How can a small antibody grip a surface where oily and charged groups lie side by side? The target, a HEPN domain-containing protein, poses this problem with a patch of helices and loops that mixes aromatic and aliphatic side chains with lysine and arginine. Covering nonpolar surface is generally favorable, but taking water away from a charge has a cost.

Target sequence: MREEILLYLDRAKKFRRNAEFNFRNNDYDLAMFHIEMAMQLLIKAKLLHLKGYFEKTYSLRKLLSELEDVEGVNDFMKKYRVVLRNLERAYITSRYYFEEFFEDEVEEAFKALSELEEILWRE

Starting nanobody (VHH): EVQLVESGGGLVQAGESLRLSCAASGSLFSDAVMGWYRQPPGKQREGVAAITSDGEAYYAESVKGRFAISKANAKNTVYLQMNSLRPEDTAVYYCKVLDGLDDYWGQGTQVTVSS

Predicted complex (target, then binder):
Amino acid sequence: MREEILLYLDRAKKFRRNAEFNFRNNDYDLAMFHIEMAMQLLIKAKLLHLKGYFEKTYSLRKLLSELEDVEGVNDFMKKYRVVLRNLERAYITSRYYFEEFFEDEVEEAFKALSELEEILWRE
Amino acid sequence: EVQLVESGGGLVQAGESLRLSCAASGSLFSDAVMGWYRQPPGKQREGVAAITSDGEAYYAESVKGRFAISKANAKNTVYLQMNSLRPEDTAVYYCKVLDGLDDYWGQGTQVTVSS
């Protein structure tokens, strides 16, 4: 496994831990932002592993569309379509304080993050 | 590597207008989010406006109705039209591009609004 891939996976774990801290403190916008960053890293690491490159984008849905051949990815995208859209919006809006997010949205985003990690990185 | 070059800053009187521009050199994906931050004297950096590739614009409440962001996709250039300027708009204005995990910043351009 390339050193870059391991770095991205380590960063994803750190962003997840930051999101968990944000959630416990009712900072739901920051939690969503950090979950989006963690999810981006998991997907980009998988793209590096399988293809050696990834598109430079914040869009989780665009990145996942490049992994359609991976078992479970298409079903994941259908299941979490709304969660993915909300995470992509949080990437933008949490930096400008334009939108609020709610506890249940963050809970669903954590479920999606965990499920995606198992889909992409289980052995 | 992407580099951002801002222009259009300067000294103006309250009530006047300025137009900032930011040109990106290098490769960006077409769905990059482009926007502006500012740092007022002695204050923390704050977001001003952002625009998505499909033209959806976002504004901080303090500038809504006075500032307008626009984008020329063919030129990888974002513009900030600043109308009805106030002394509190005095700041260094930074172009910022959000492109996945990569954030690109310009060097900043000074805007000074005198009373």
């Amino acid at each position: 496994m390339r050193e870059e891939i391991l770095l991205y996976l380590d960063r994803a774990k750190k962003f997840r831990r930051n999101a968990e801290f944000n959630f416990r403190n009712n900072d739901y916008d920051l939690a969503m932002f950090h979950i989006e960053m963690a999810m981006q890293l998991l997907i980009k690491a998988k793209l590096l592993h399988l293809k050696g490159y990834f598109e430079k984008t914040y869009s989780l849905r665009k990145l996942l569309s490049e992994l359609e051949d991976v078992e479970g990815v298409n079903d994941f995208m259908k299941k979490y379509r709304v969660v993915l859209r909300n995470l992509e919006r949080a990437y933008i809006t949490s930096r400008y304080y334009f939108e609020e997010f709610f506890e249940d949205e963050v809970e669903e985003a954590f479920k999606a993050l965990s499920e995606l990690e198992e889909i992409l990185w289980r052995e | 590597e992407v580099q951002l070059v801002e222009s259009g800053g300067g000294l103006v009187q309250a009530g006047e207008s300025l137009r900032l521009s930011c040109a990106a050199s290098g490769s960006l994906f077409s769905d990059a989010v482009m926007g502006w931050y500012r740092q007022p004297p002695g204050k923390q950096r704050e977001g001003v406006a952002a625009i998505t590739s499909d033209g959806e614009a976002y504004y901080a409440e303090s500038v809504k109705g006075r500032f307008a962001i626009s984008k020329a996709n063919a030129k990888n250039t974002v513009y900030l039209q600043m109308n009805s300027l106030r002394p509190e708009d005095t700041a260094v204005y930074y172009c910022k591009v959000l492109d996945g995990l990569d954030d690109y910043w310009g060097q900043g351009t000074q805007v000074t609004v005198s009373s």

All structures and changes in binding described here are computed by a model that rates predicted interfaces; none is measured. Residues are numbered sequentially along each chain, without an antibody numbering scheme. Each trial mutates the best binder so far, called the incumbent.

Problem 1. Binder Val33 rests against target Tyr58 and Ile92, while binder Glu56 and Asp103 form salt bridges with target Arg89 and Arg95, respectively. What do p.Val33Leu, p.Glu56Gln and p.Asp103Trp do together?

Solution. The variant ranks worse than the starting design and cannot be placed reliably on the target. Removing the acidic partners of both arginines is a plausible cause, though the mutations are not tested separately.

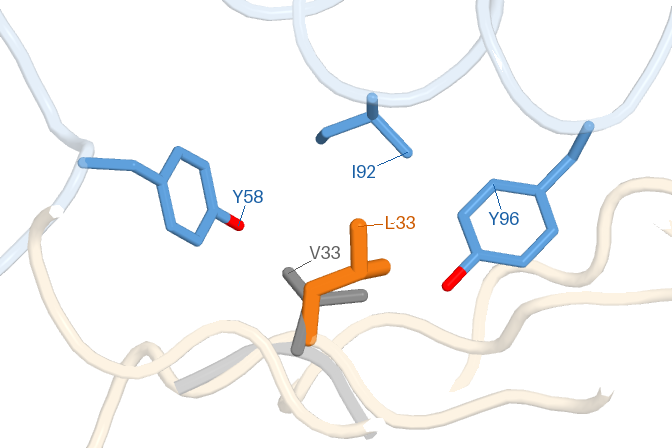
The p.Val33Leu site with target Tyr58, Ile92 and Tyr96, showing the old side chain in gray, the new in orange and target residues in blue. Dashes in these pictures mark polar contacts in a single prediction; the text counts only contacts that most of the models share.

Problem 2. Binder Ala50 touches target Tyr96, the binder's Gly100 backbone hydrogen-bonds to target Tyr91, and binder Asp102 pairs with target Lys56. How do p.Ala50Ser, p.Gly100Pro and p.Asp102Trp fare?

Solution. This design is expected to be a weaker binder, and its pose is uncertain. Proline may distort the CDR3 loop, and tryptophan cannot replace a negative charge.

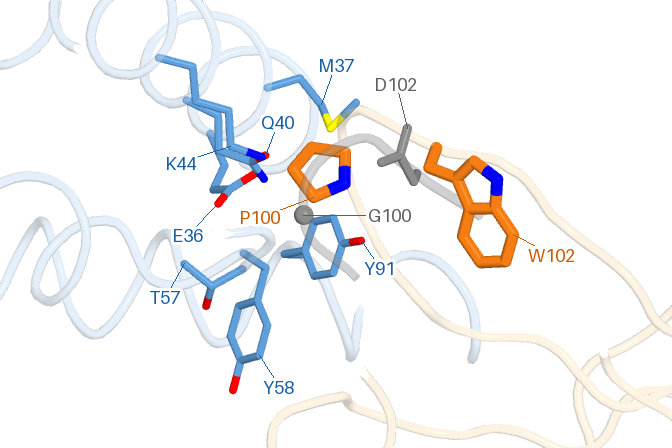
Mutations p.Gly100Pro and p.Asp102Trp, laid onto the earlier pose near target Gln40, Lys44 and Tyr91.

Problem 3. Binder Val33 contacts target Tyr58 and Ile92. The binder's own Tyr58 hydrogen-bonds to target Arg89 and lies against Ile92, Thr93 and Phe98, while binder Leu101 meets target Met37 and Gln40. What follows from p.Val33Ile, p.Tyr58Asp and p.Leu101Arg?

Solution. The variant scores below the incumbent, with no dependable structure. Putting charges in place of two packing side chains probably suits these largely nonpolar surfaces poorly.

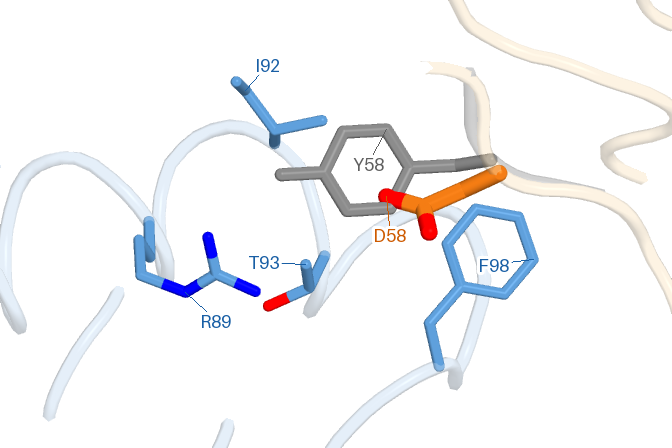
Mutation p.Tyr58Asp, superimposed on the earlier pose beside target Arg89, Ile92, Thr93 and Phe98.

Problem 4. Binder Phe29 leans on target Lys56, binder Tyr58 spans target Arg89, Ile92, Thr93 and Phe98, and binder Tyr59 grazes that same Phe98. What is the effect of p.Phe29Thr, p.Tyr58Asn and p.Tyr59Glu?

Solution. The design ranks worse, and its contacts cannot be assigned with confidence. One suspect is the loss of the binder's Tyr58 ring, whose area asparagine cannot cover.

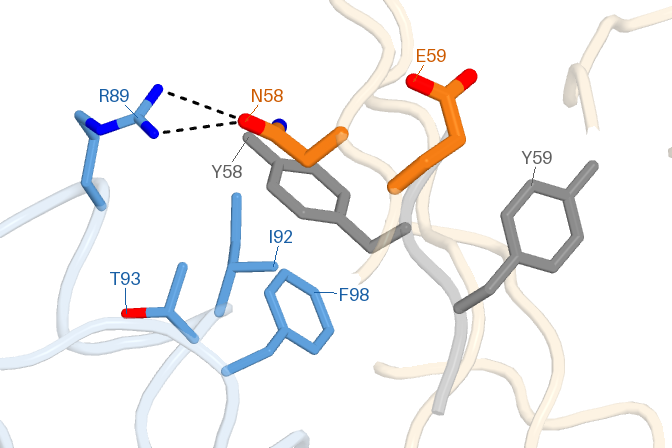
Mutations p.Tyr58Asn and p.Tyr59Glu with target Arg89, Ile92, Thr93 and Phe98.

Problem 5. In the binder's CDR3, Asp99 only brushes target Lys56 and Tyr91. How does p.Asp99Leu compare?

Solution. It scores above the starting design and becomes the incumbent. Leucine packs against target Lys56, perhaps using the lysine's hydrocarbon stem in a pose where aspartate makes little contact.

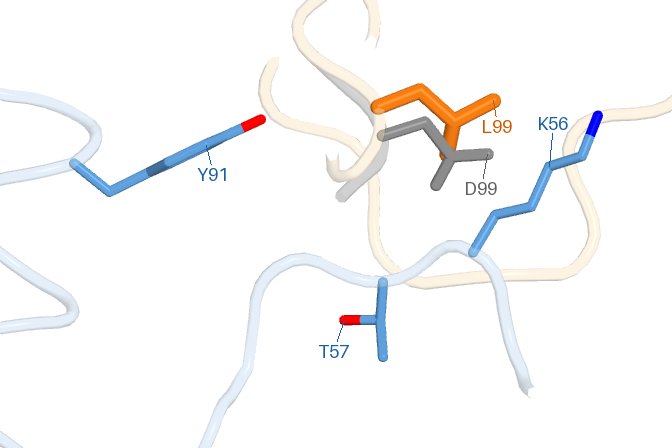
Mutation p.Asp99Leu beside target Lys56, Thr57 and Tyr91.

Problem 6. Binder Phe29 now lacks a steady contact, binder Tyr59 skims target Phe98, and binder Asp103 pairs with target Arg95. What happens with p.Phe29Ser, p.Tyr59Asp and p.Asp103Glu?

Solution. The combination is expected to be a weaker binder. Ser29 hydrogen-bonds to the target's Lys56 backbone, Asp59 stays marginal, and Glu103 keeps the salt bridge. Binder Lys96 and Leu98 gain packing on target Tyr96, but binder Leu101 loses target Gln40 and Leu41, which may outweigh those gains.

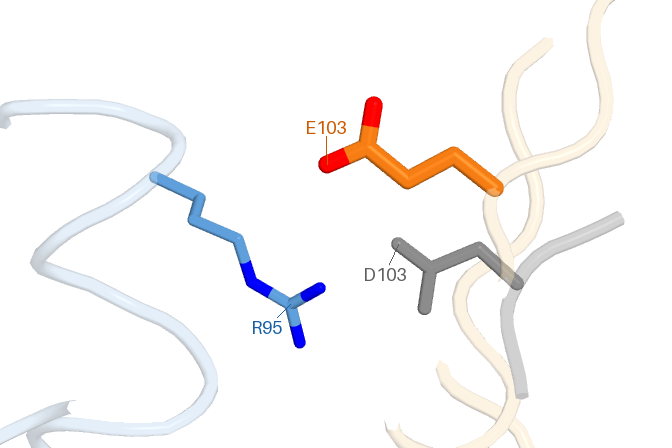
Mutation p.Asp103Glu with target Arg95.

Problem 7. Binder Ala50, in CDR2, sits against target Tyr96. What does p.Ala50Val do alone?

Solution. The variant ranks far worse, and no trustworthy pose emerges. The extra bulk may be hard to accommodate in this particular incumbent, but there are no contacts to confirm that.

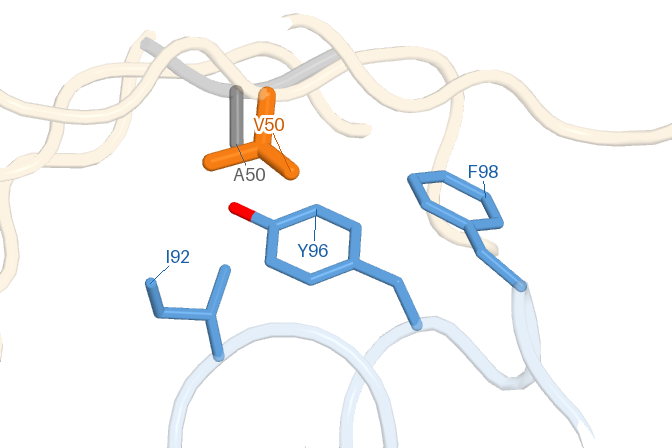
Mutation p.Ala50Val among target Ile92, Tyr96 and Phe98.

Problem 8. Binder Phe29 still has no steady partner, and binder Tyr59 hardly reaches target Phe98. How does a trial of p.Phe29Ser and p.Tyr59Asp turn out?

Solution. It ranks better, and both mutations are kept. Ser29 touches target Lys56 and hydrogen-bonds to its backbone, a possible source of the gain. Asp59 remains peripheral, and binder Ala60 loses contact with target Phe98. Comparison with trial 6 points to Glu103 as the liability in that combination.

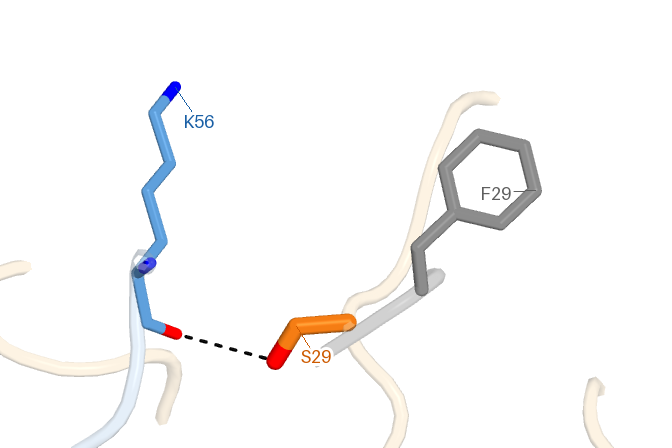
Mutation p.Phe29Ser next to target Lys56.

Problem 9. Binder Leu98 lies against target Tyr91 and Arg95, and binder Asp103 forms a salt bridge with that arginine. What comes of p.Leu98Thr and p.Asp103Phe?

Solution. The design scores far below the incumbent and has no reliable placement. Shrinking a nonpolar side chain while removing an acid probably undermines the fit around target Arg95.

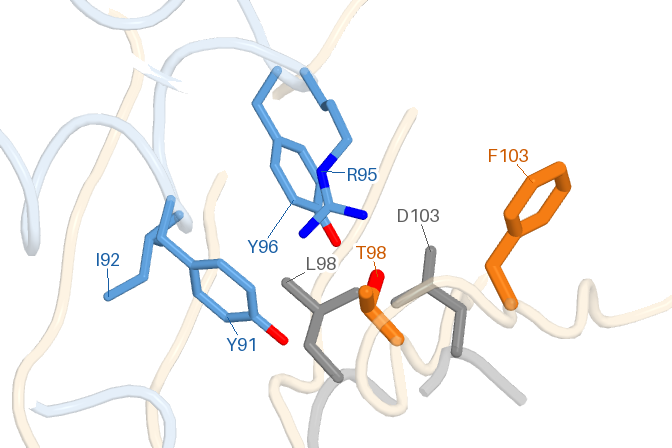
Mutations p.Leu98Thr and p.Asp103Phe with target Tyr91, Ile92, Arg95 and Tyr96.

Problem 10. Binder Ala50 contacts target Tyr96, binder Leu99 now only grazes target Lys56 and Tyr91, and binder Asp103 pairs with target Arg95. What do p.Ala50Val, p.Leu99Asp and p.Asp103Glu do together?

Solution. The result is expected to be a far stronger binder and becomes the incumbent. Val50 nestles among target Ile92, Tyr96 and Phe98. The restored Asp99 packs and forms a salt bridge with target Lys56, and its backbone hydrogen-bonds to target Tyr91. Glu103 retains target Arg95.

Elsewhere, binder Val33, Thr52 and Ala60 gain contacts with target Tyr91, Ile92 and Phe98, respectively, while binder Ser29 loses its hydrogen bond and binder Asp31 its salt bridge to target Lys62. Each incoming residue is disfavored in an earlier comparison, so they probably work through a shared adjustment of the fit, and none earns the credit alone.

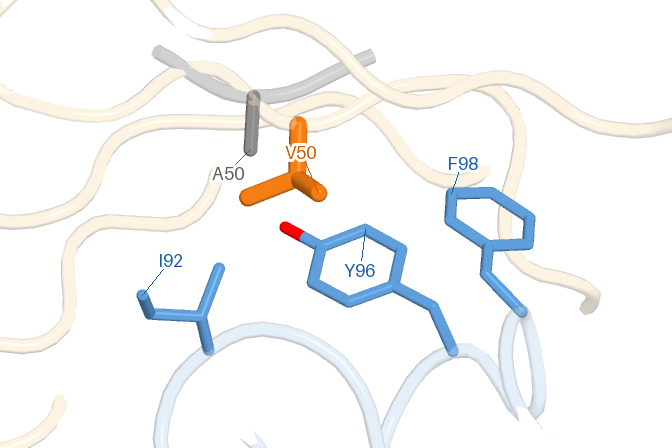
Mutation p.Ala50Val with target Ile92, Tyr96 and Phe98.

Problem 11. Binder Leu101, in CDR3, now sits among the target's helical residues Tyr8, Met37, Gln40 and Leu41. What does p.Leu101Asp do?

Solution. It ranks far worse. Aspartate leaves those contacts and merely brushes target Tyr91. Binder Asp31 regains target Lys62, but the salt bridge from binder Glu56 to target Arg89 disappears. A short, charged side chain seems ill suited to this mostly nonpolar pocket.

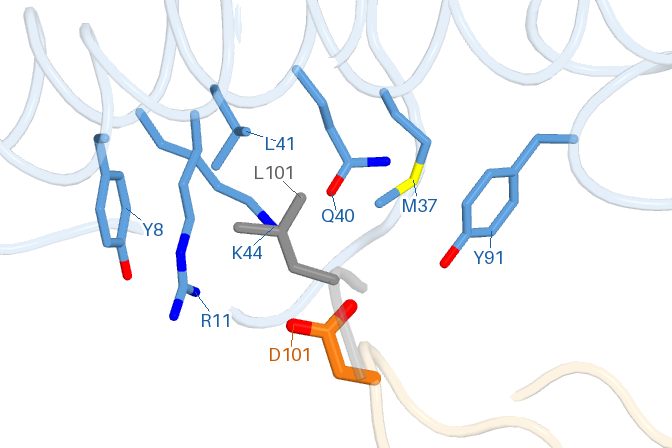
Mutation p.Leu101Asp with target Tyr8, Met37, Gln40, Leu41 and Tyr91.

Problem 12. Binder Asp99 pairs with target Lys56 and hydrogen-bonds through its backbone to target Tyr91. How does p.Asp99Ser fare?

Solution. A much weaker binder is expected, with an unresolved pose. Serine cannot form the salt bridge, which appears important in this incumbent even though the starting design lacks it.

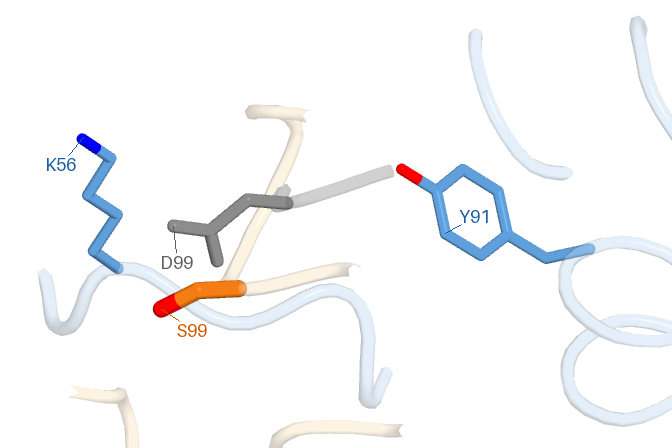
Mutation p.Asp99Ser near target Lys56 and Tyr91.

Problem 13. Binder Glu103 forms a salt bridge with target Arg95. What is the effect of p.Glu103Gln?

Solution. The variant scores far below the incumbent. Glutamine still hydrogen-bonds to the arginine, but binder Val33 loses target Tyr91 and binder Leu98 loses target Phe33. Because glutamine and glutamate are nearly the same size, the missing charge is the likely cause.

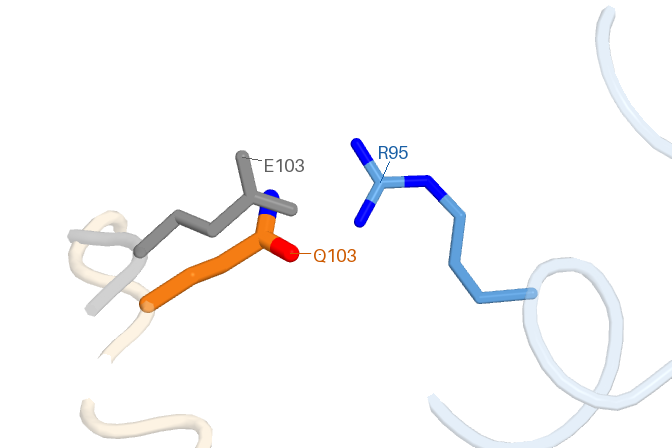
Mutation p.Glu103Gln beside target Arg95.

Problem 14. The backbone of binder Gly100 hydrogen-bonds to target Gln40 and Tyr91. What follows from p.Gly100Ala?

Solution. The design ranks far worse and cannot be positioned with confidence. Glycine may permit a close approach or backbone turn that neither alanine nor the earlier proline allows.

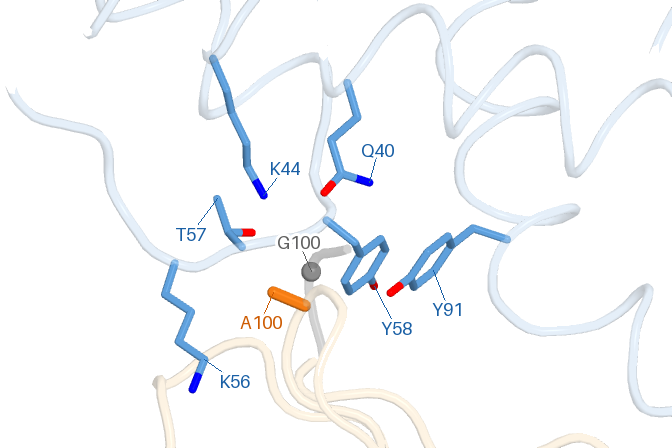
Mutation p.Gly100Ala with target Gln40, Lys44, Lys56 and Tyr91.

Problem 15. Binder Leu98 packs against target Phe33 and Tyr91, while binder Met34 and Tyr104 lightly touch target Tyr96 and Lys56, respectively. How do p.Met34Leu, p.Leu98Ile and p.Tyr104Phe compare?

Solution. Together they score far below the incumbent, leaving no credible pose to explain why. Isoleucine's different branching could disturb packing, or the other mutations could alter how the loops are supported.

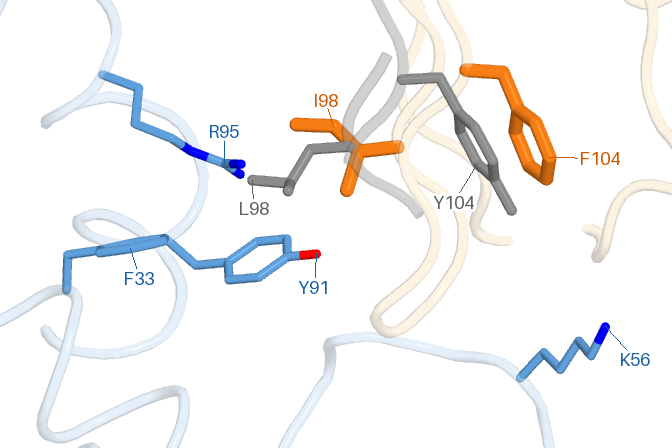
Mutations p.Leu98Ile and p.Tyr104Phe with target Phe33, Lys56, Tyr91 and Arg95.

Problem 16. Binder Tyr58 hydrogen-bonds to target Arg89 and covers target Ile92, Thr93 and Phe98, while binder Glu103 pairs with target Arg95. What happens with p.Tyr58Phe and p.Glu103Asp?

Solution. This variant is expected to be a far weaker binder. Phe58 keeps the packing and touches target Arg89 without the hydrogen bond, and Asp103 keeps the salt bridge. The missing hydroxyl, the shorter acid or both could be responsible.

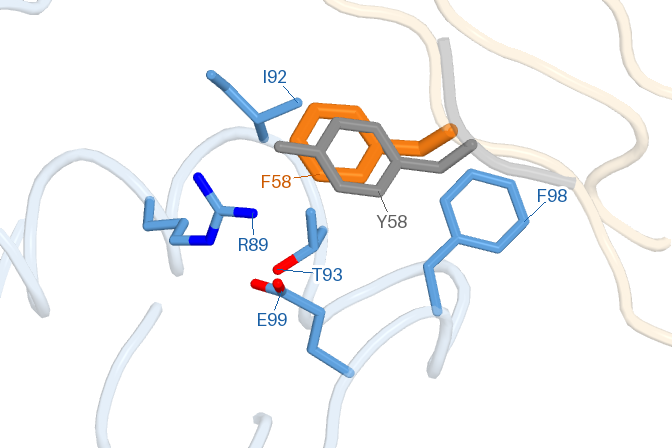
Mutation p.Tyr58Phe among target Arg89, Ile92, Thr93 and Phe98.

Problem 17. Binder Asp59, in CDR2, makes only glancing contact with target Phe98. What does p.Asp59Met do?

Solution. It ranks about level with the incumbent, which stays. Methionine scarcely reaches the ring either, suggesting that this position contributes little to the interface.

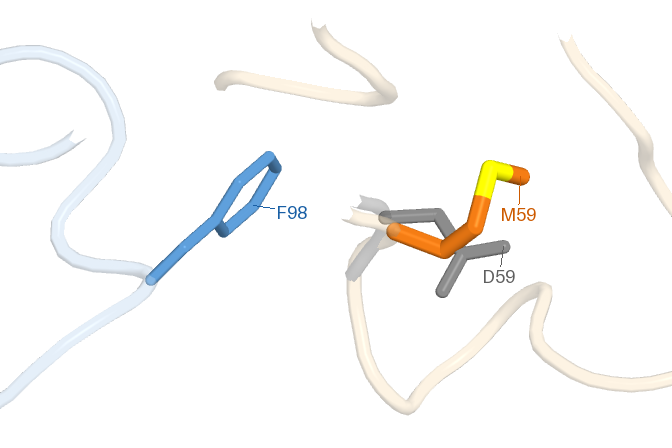
Mutation p.Asp59Met near target Phe98.

Problem 18. Binder Leu101 contacts target Tyr8, Met37, Gln40 and Leu41. How does p.Leu101Gln turn out?

Solution. The design scores far below the incumbent. Glutamine hydrogen-bonds to target Gln40 but gives up leucine's packing, and binder Val33, Glu56 and Leu98 also lose contacts. With aspartate and neutral glutamine both faring badly, the pocket appears to need nonpolar bulk.

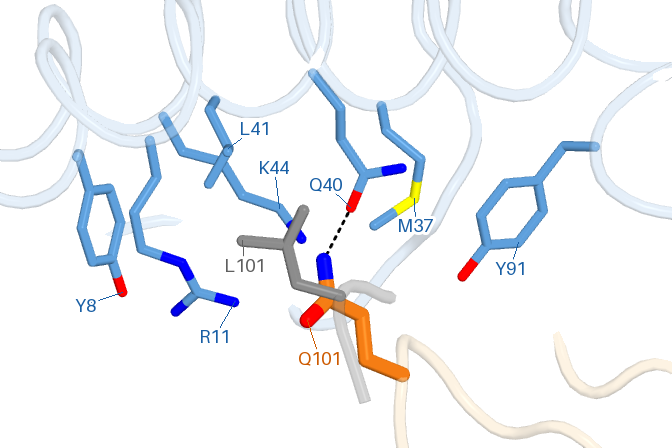
Mutation p.Leu101Gln with target Tyr8, Met37, Gln40 and Leu41.

Problem 19. Binder Asp31 hydrogen-bonds to target Thr57 and touches target Tyr58. Binder Tyr58 engages target Arg89, Ile92, Thr93 and Phe98, and binder Asp102 pairs with target Lys56. What comes of p.Asp31Phe, p.Tyr58Asp and p.Asp102Tyr?

Solution. The variant ranks far worse, with no settled pose. It probably sacrifices interactions in all three CDRs, although their shares cannot be separated.

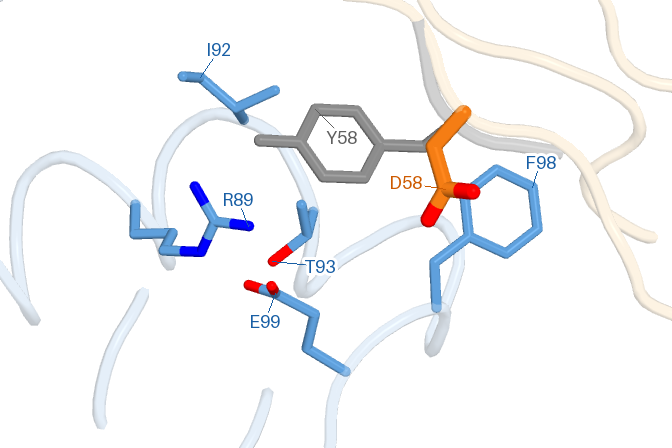
Mutation p.Tyr58Asp, overlaid on the earlier pose with target Arg89, Ile92, Thr93 and Phe98.

The best design overall comes from trial 10 and is expected to be a far stronger binder than the start. It carries p.Phe29Ser, p.Ala50Val, p.Tyr59Asp and p.Asp103Glu, with the original Asp99 restored, and its interface is predicted with confidence.

Final sequence: EVQLVESGGGLVQAGESLRLSCAASGSLSSDAVMGWYRQPPGKQREGVAVITSDGEAYDAESVKGRFAISKANAKNTVYLQMNSLRPEDTAVYYCKVLDGLDEYWGQGTQVTVSS

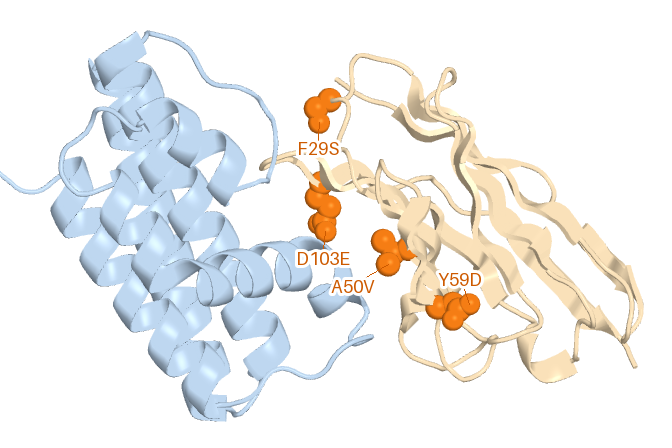
The final complex, with the target in pale blue, the binder in pale orange and side chains that differ from the start as orange spheres.

For this target, the predictions favor a CDR3 that combines nonpolar packing with well-placed acids. Binder Leu101 fills the pocket formed by target Tyr8, Met37, Gln40 and Leu41, binder Leu98 covers target Phe33 and Tyr91, and binder Gly100 supplies backbone hydrogen bonds. Binder Asp99 and Asp102 pair with target Lys56, and binder Glu103 with target Arg95.

Around target Ile92, Tyr96 and Phe98, the preferred binder offers compact Val33 and Val50 alongside aromatic Tyr37 and Tyr58. That last tyrosine joins binder Glu56 in holding target Arg89, while binder Asp31 hydrogen-bonds to target Thr57. Binder position 59 appears tolerant.

The predictions argue against polar residues at binder position 101, a side chain at 100, neutralizing acids engaged in salt bridges, and combinations that replace binder Tyr58. They favor Val50, Asp99 and Glu103 as a set, so a residue that scores poorly in one background can be worth testing again with different partners.